Engineer: The target is the bleomycin resistance protein from Acinetobacter: MQDYISANLPAIDFDHTRKFYAFLGFQCDYQSAEWMILSKDSLLVEFFHHPNLNPKESWFSACLRTHVLQDLFHFWQGLDWAQFPEARITEIQYLEEIDMFCVIDPNGSLIRCIQLD

The starting minibinder is: GAPPKKFTYEGMDITLSVVDGELRASIDGKEQPLWVDRVGKDTFAIWIKYYDEKGTELYLLRVTVEVVNEDPYDPNDFLSHMTVTETKFV

Here is the predicted structure of the unmutated complex.
């Protein structure tokens, strides 16, 4: 397994964050009072507890790079996002050199999902 | 520093400026978080997170800019040489 570095993002409420990421297909690998690790296939994201975060003012972000952007997008866009009105998924943006879409999670973090060549 | 870049989109007044060496965005006079991605040789996407007047509906705005600058590490140079080419709710 190749060495990696993982995103570490804030979570206002671990139960709500875990439910949102479970809705996206993640599973919980670890949870304590102050730290949580979620995974989906080879994707791994970690969370620190930040109960006082204002999601409207948050600048946290992470980049998800995938060889299967279309499959990931269609899976996620087909979900019932009305369950999480504080979150959002965009359409795929076909930009000059990058195909990508964005997710804003319930904590206000931006997840940039980018097609790998 | 570079003068602010001001424009309107769908009735919103959008201002891009450099404050304390950092690119900032405001919509209708209220500062909003932004992120910048390079999406081409001279093309950047500025993602602006904002909430409606009641603070209940979340939107993400993409401002696509072309920037041909002499100092890629200077936010004032970035702002002064940018041209907004598209603004779109995403």
């Amino acid at each position: 397994m190749q060495d990696y570095i993982s995103a570490n993002l804030p979570a206002i409420d671990f139960d709500h964050t875990r439910k949102f990421y479970a809705f996206l297909g993640f599973q919980c690998d670890y949870q304590s009072a102050e730290w949580m690790i979620l995974s989906k296939d080879s994707l791994l994201v970690e969370f620190f507890h930040h109960p006082n975060l204002n999601p409207k003012e948050s600048w946290f972000s992470a980049c998800l790079r995938t060889h299967v952007l279309q499959d990931l997008f269609h899976f996620w866009q087909g979900l019932d996002w009305a369950q999480f009105p504080e979150a959002r998924i965009t359409e795929i943006q076909y930009l000059e050199e990058i195909d990508m879409f964005c997710v804003i999670d319930p904590n206000g973090s931006l997840i940039r999902c980018i097609q790998l060549d | 520093g570079a003068p602010p870049k001001k424009f309107t989109y769908e009735g919103m007044d959008i201002t891009l400026s450099v404050v304390d060496g950092e690119l900032r965005a405001s919509i209708d006079g209220k500062e909003q978080p932004l992120w910048v991605d390079r999406v081409g040789k001279d093309t950047f996407a500025i993602w602006i997170k904002y909430y409606d007047e009641k603070g209940t509906e979340l939107y993400l705005l993409r401002v696509t800019v072309e920037v041909v600058n002499e100092d890629p590490y200077d936010p004032n140079d970035f702002l002064s040489h940018m041209t907004v080419t598209e603004t779109k709710f995403v």

Analyst: Every structure and effect on binding here is computed, not measured.

Engineer: The first step mutates binder Arg62, which hydrogen-bonds to target Gln93 and lies against Leu95. Rate Arg62Asn as positive, negative or null for affinity.

Analyst: Null, by prediction. Asparagine loses both contacts, but binder Lys88 picks up a hydrogen bond to target Gln93, which may compensate. The starting design stays.

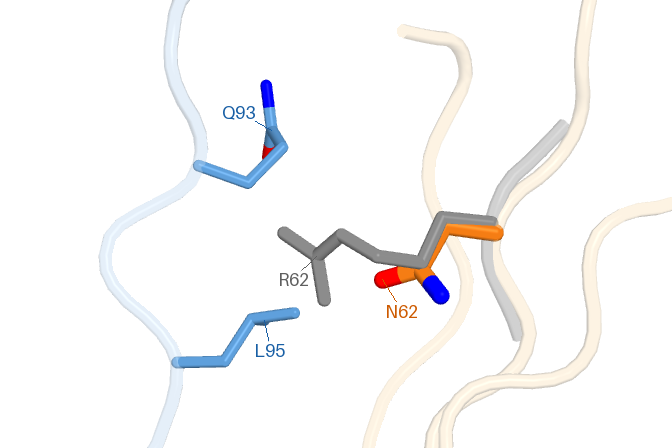
Arg62Asn near target Gln93 and Leu95, with the old side chain gray, the new one orange and target residues blue. In every panel, a dashed line is a polar contact in that particular model; the discussion ignores those that don't recur across predictions.

Engineer: Binder Leu58, in a loop, touches target Ile104. Should I prioritize Leu58Phe?

Analyst: No, predicted binding falls. Phenylalanine keeps that contact and adds target Glu86, Ala87 and Arg88, but binder Lys49 and Leu60 lose Ile104. The ring may crowd out its neighbors.

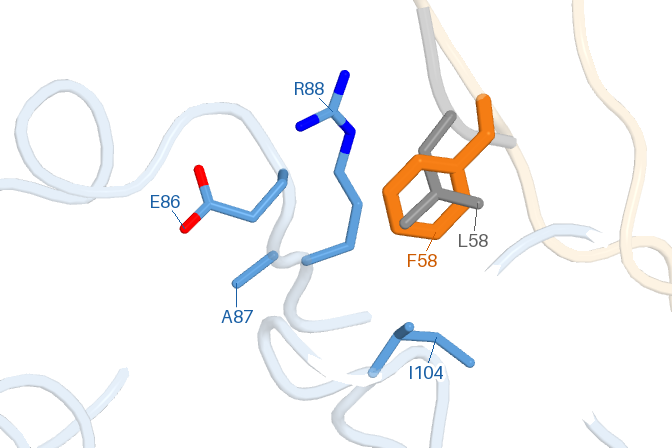
Leu58Phe beside target Glu86, Ala87, Arg88 and Ile104.

Engineer: Ala45, on binder strand 5, only grazes target Leu95. Estimate whether Ala45Leu improves, impairs or maintains binding.

Analyst: It is predicted to impair it. Leucine reaches Leu95, but binder Arg62 loses that residue and binder Trp47 loses target Gln93. Leucine may be too long here.

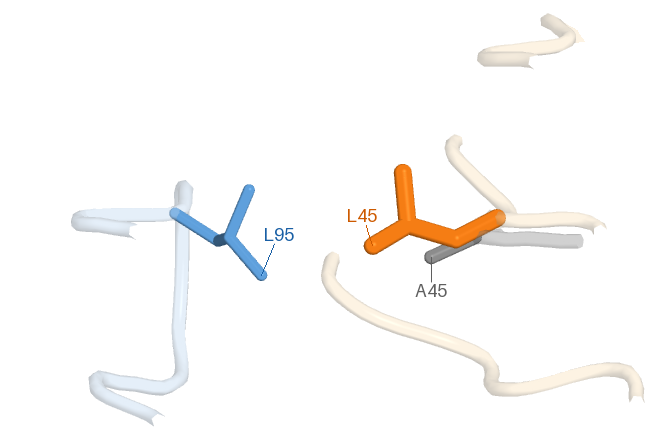
Ala45Leu beside target Leu95.

Engineer: The binder's terminal Val90 rests against target Thr90 and Gln93, its backbone hydrogen-bonded to Arg88. How does Val90Thr rate for affinity?

Analyst: Negative, as modelled. Threonine keeps all three contacts, so they don't explain the drop. Burying a hydroxyl in place of a methyl may be costly.

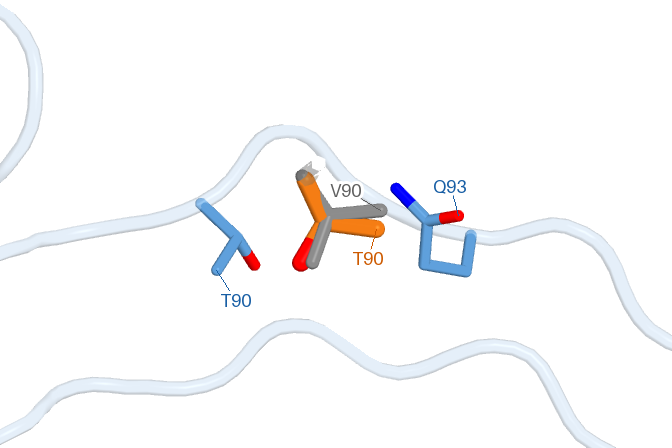
Val90Thr beside target Thr90 and Gln93.

Engineer: Lys49, on binder strand 5, hydrogen-bonds to the backbone of target Pro55, Ser58 and Gly108 and touches Ile104. Is Lys49Tyr worth prioritizing?

Analyst: No, predicted binding falls sharply. Tyrosine still meets Ile104 but bonds only to Gly108. Lysine's ammonium group can donate to three carbonyls at once, which a hydroxyl cannot, and that probably accounts for the loss.

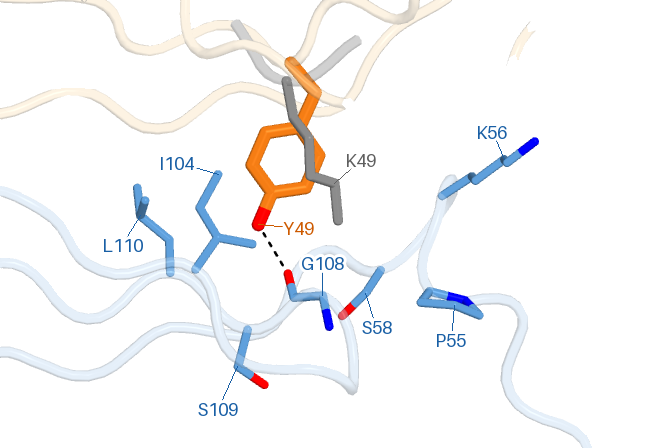
Lys49Tyr among target Pro55, Ser58, Ile104 and Gly108.

Engineer: Arg24, on binder strand 3, just brushes target Trp59. Estimate the effect of Arg24Lys.

Analyst: It is expected to maintain binding. Lysine keeps the charge and makes no lasting contact, suggesting a peripheral position. Arg24 stays.

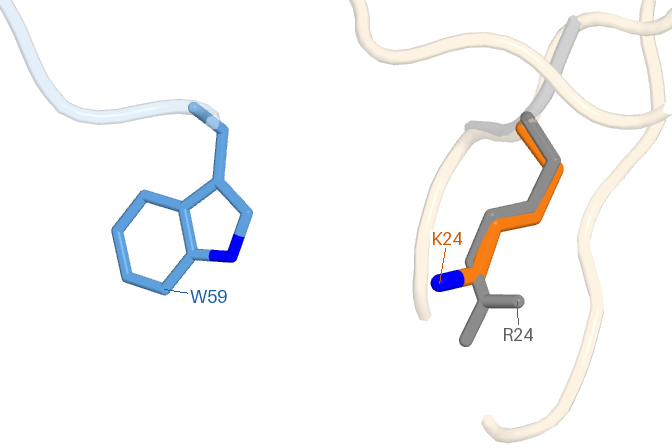
Arg24Lys near target Trp59.

Engineer: Leu60, on binder strand 6, sits against target Cys102 and Ile104. Rate Leu60Tyr for affinity.

Analyst: Strongly negative, by prediction. The binder can no longer be placed reliably, so its contacts are unknown. A bulky ring with a polar tip probably suits this hydrophobic patch poorly.

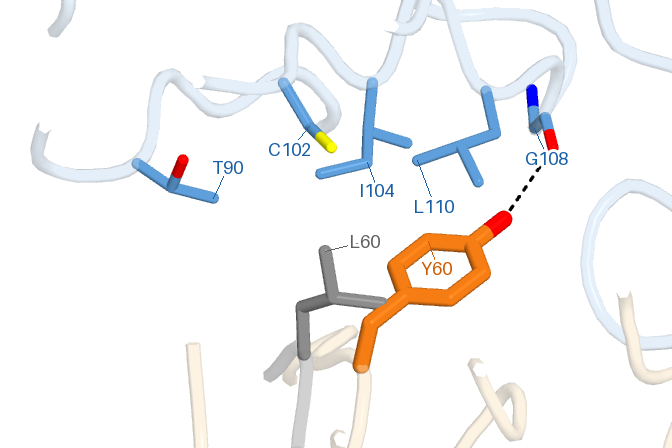
Leu60Tyr with target Thr90, Cys102, Ile104 and Leu110.

Engineer: Binder Tyr51, in a loop, leans on target Lys56. Should I prioritize Tyr51Ile?

Analyst: No, computed binding drops. Isoleucine still touches Lys56, while binder Lys49 trades target Ile104 for Lys56. A flat ring may support the target lysine's long chain better.

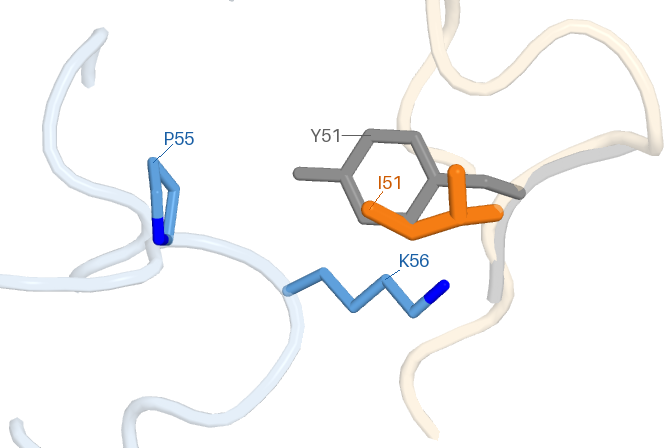
Tyr51Ile beside target Pro55 and Lys56.

Engineer: Asp37, on binder strand 4, forms a salt bridge with target Arg112, and binder Val90 touches target Thr90 and Gln93. What does Asp37Glu+Val90Asp do to binding?

Analyst: It is predicted to impair it severely. Glu37 keeps the bridge and Asp90 adds hydrogen bonds to target Glu91 and Gln93, so their contacts offer little explanation. Polarity at binder position 90 may cost, as with threonine, but neither mutation is isolated.

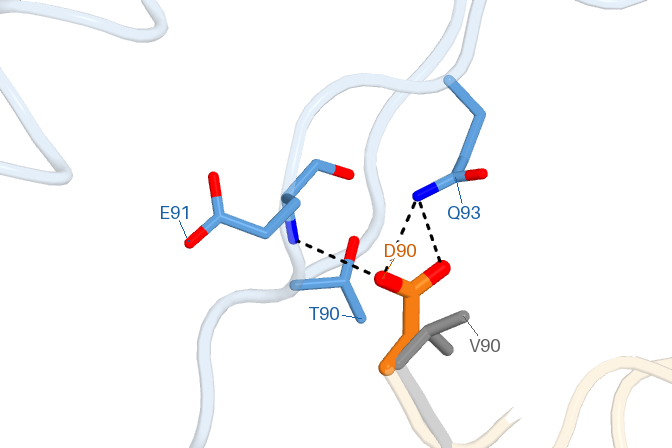
Val90Asp beside target Thr90, Glu91 and Gln93.

Engineer: Back at binder Leu60, against target Cys102 and Ile104, how does Leu60Phe rate?

Analyst: Negative for predicted affinity, though less so than tyrosine. Phenylalanine keeps both contacts and adds target Thr90 and Leu110. The patch seems to prefer leucine's size and shape, with tyrosine's hydroxyl a further penalty.

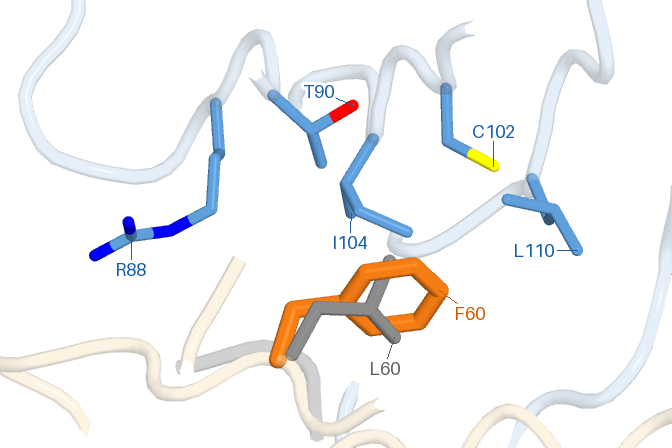
Leu60Phe among target Thr90, Cys102, Ile104 and Leu110.

Engineer: Binder Ala45 hardly reaches target Leu95. Should I prioritize Ala45Val?

Analyst: Yes, predicted binding rises, making this the best design so far. Valine settles against Leu95 and, unlike leucine, leaves binder Arg62 touching it too. A compact, branched side chain suits a strand and probably fills the gap without crowding.

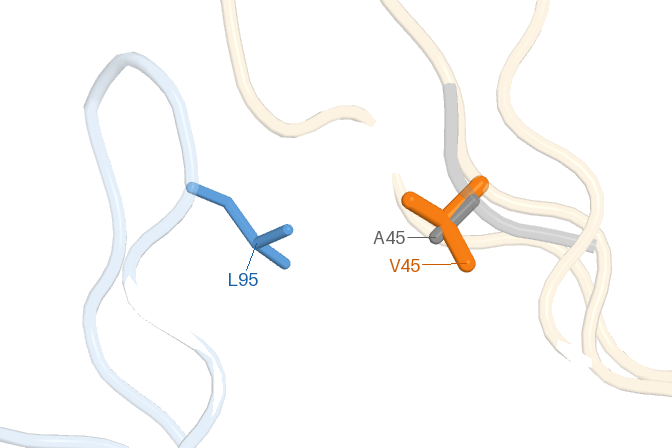
Ala45Val beside target Leu95.

Engineer: With Val45 carried forward, binder loop residue Lys41 skims target Glu96 and Glu97, and binder Leu58 touches target Ile104. Estimate the effect of Lys41Ser+Leu58Phe.

Analyst: It is expected to impair binding. Ser41 remains marginal, while Phe58 again reaches target Glu86 through Arg88 and binder Lys49 loses Ile104. Phenylalanine is the likelier cause, since it also hurts alone.

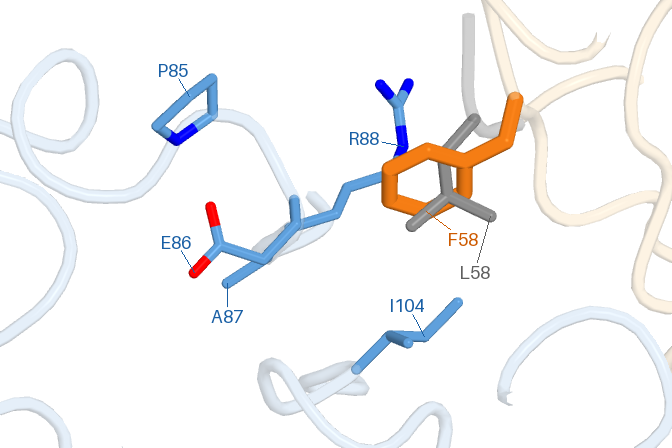
Leu58Phe beside target Pro85, Glu86, Ala87, Arg88 and Ile104.

Engineer: Binder Pro33, in a loop, nestles against target Glu57, Ser58 and Trp59. Rate Pro33Lys for affinity.

Analyst: Negative, as computed. Lysine forms a salt bridge with Glu57 but loses the other two residues. The charge pair apparently cannot replace proline's close fit.

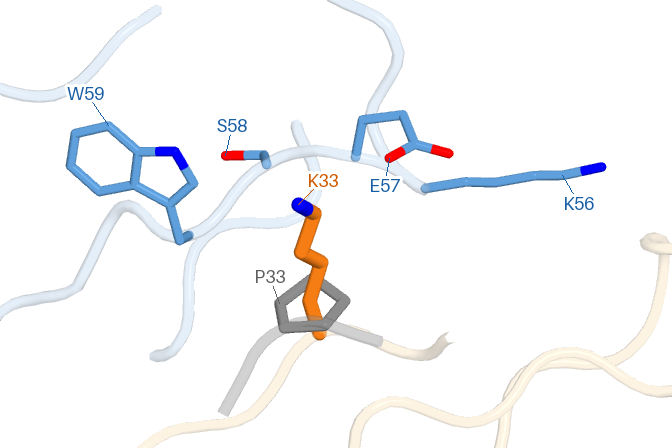
Pro33Lys beside target Lys56, Glu57, Ser58 and Trp59.

Engineer: Binder Leu60 now touches target Cys102, Ile104 and Leu110, and binder Val90 still meets target Thr90 and Gln93. Does Leu60Glu+Val90Leu deserve priority?

Analyst: No, predicted binding falls steeply, and no dependable bound arrangement emerges. A charge in the hydrophobic patch is a plausible cause, although the two mutations cannot be separated.

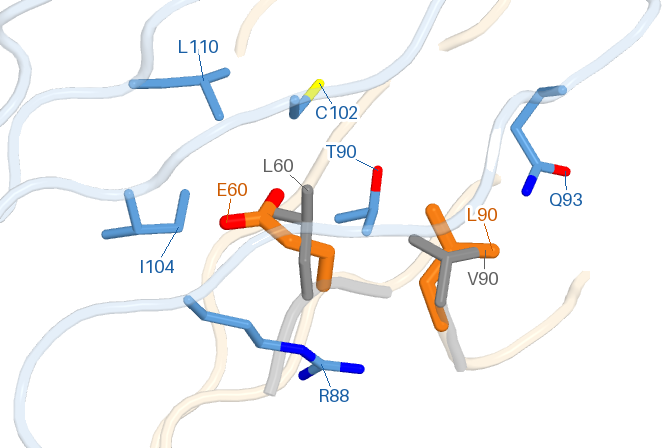
Leu60Glu+Val90Leu with target Thr90, Gln93, Cys102, Ile104 and Leu110.

Engineer: Tyr59, on binder strand 6, scarcely meets target Arg88, and binder loop residue Glu70 has no stable contact. Does Tyr59Glu+Glu70Ala improve, impair or maintain binding?

Analyst: It is predicted to improve it, and both mutations join the best design so far. Glu59 forms a salt bridge with Arg88, while Ala70 stays clear of the target. The bridge could explain the gain, but neither mutation appears alone.

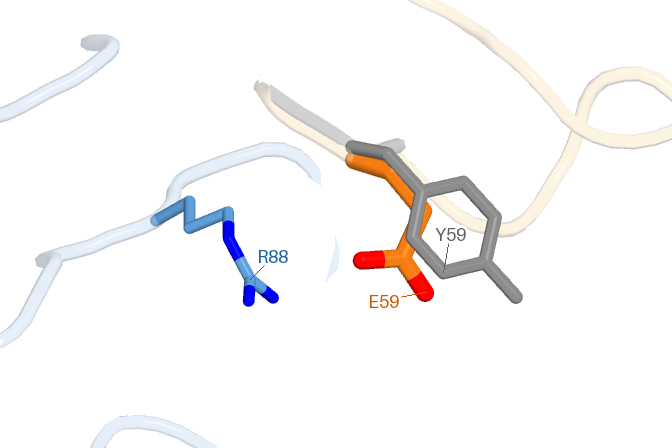
Tyr59Glu beside target Arg88.

Engineer: Binder Leu58 now lies against target Arg88 and Ile104. Rate Leu58Pro for affinity.

Analyst: Positive, by prediction, so it is carried forward. Proline touches target Glu86, Ala87 and Ile104. Binder Trp35 gains a hydrogen bond to target Ser61 and binder Glu57 reaches target Pro85, though binder Gly55 loses its bond to target Lys56. Proline may stiffen the loop without phenylalanine's bulk.

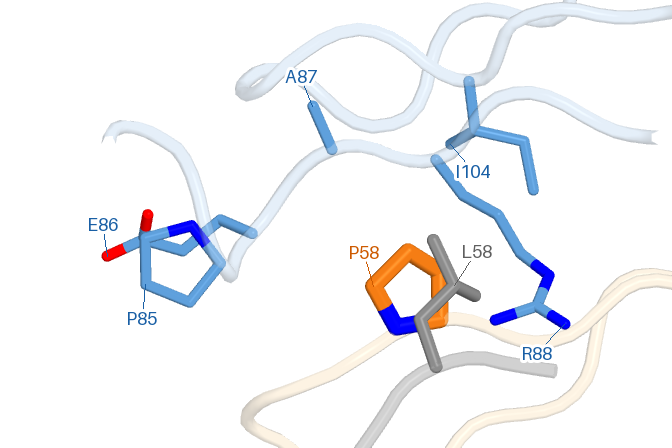
Leu58Pro beside target Pro85, Glu86, Ala87, Arg88 and Ile104.

Engineer: Thr43, on binder strand 5, hydrogen-bonds to target Glu96. Should I prioritize Thr43Asp?

Analyst: There is no particular reason to, as predicted binding is about the same. Aspartate loses the bond and puts a like charge near Glu96, but binder Glu66 no longer sits close to it, perhaps offsetting the cost. Thr43 stays.

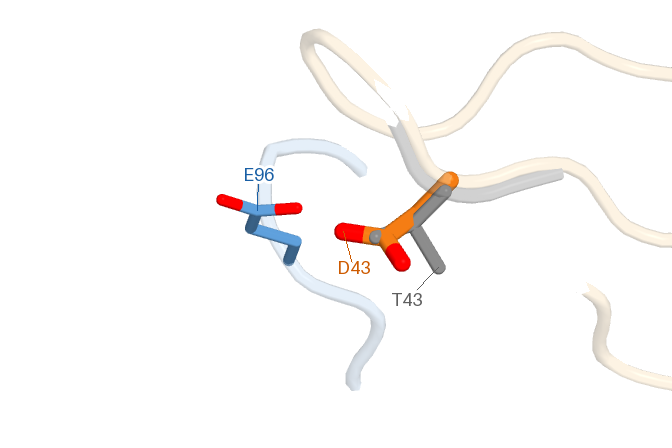
Thr43Asp beside target Glu96.

Engineer: Which design is best overall?

Analyst: The one with Ala45Val+Leu58Pro+Tyr59Glu+Glu70Ala, which has a confidently modelled interface and far better predicted binding than the start: GAPPKKFTYEGMDITLSVVDGELRASIDGKEQPLWVDRVGKDTFVIWIKYYDEKGTEPELLRVTVEVVNADPYDPNDFLSHMTVTETKFV

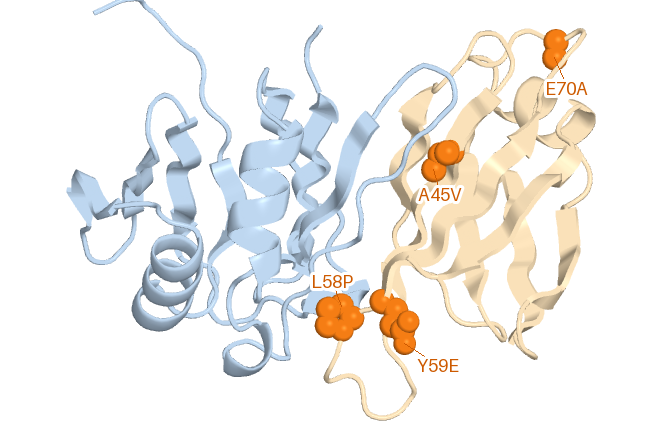
The whole final complex, with the target pale blue, the binder pale orange and side chains that differ from the start as orange spheres.

Engineer: What does this target want from a binder?

Analyst: The predictions favor nonpolar side chains of modest size: binder Leu60 on target Cys102, Ile104 and Leu110, binder Val45 on target Leu95, and binder Val90 on target Thr90 and Gln93. They also favor proline at binder loop positions 33 and 58, the ring of Tyr51, and especially Lys49 for bonding to the target's backbone.

Binder Trp35 covers target Trp59, Ser61 and Leu110, binder Trp47 covers target Met100 and Cys102, and binder Asp37 pairs with target Arg112, though no step isolates their worth. An acid at binder position 59 may help, but its salt bridge is not among the final design's contacts. Binder positions 24, 43 and 62 tolerate the substitutions tried.

The predictions disfavor aromatic rings at binder positions 49, 58 and 60, leucine at 45, lysine at 33, and probably polar groups at 60 and 90. On this surface, fit appears to matter more than added contacts.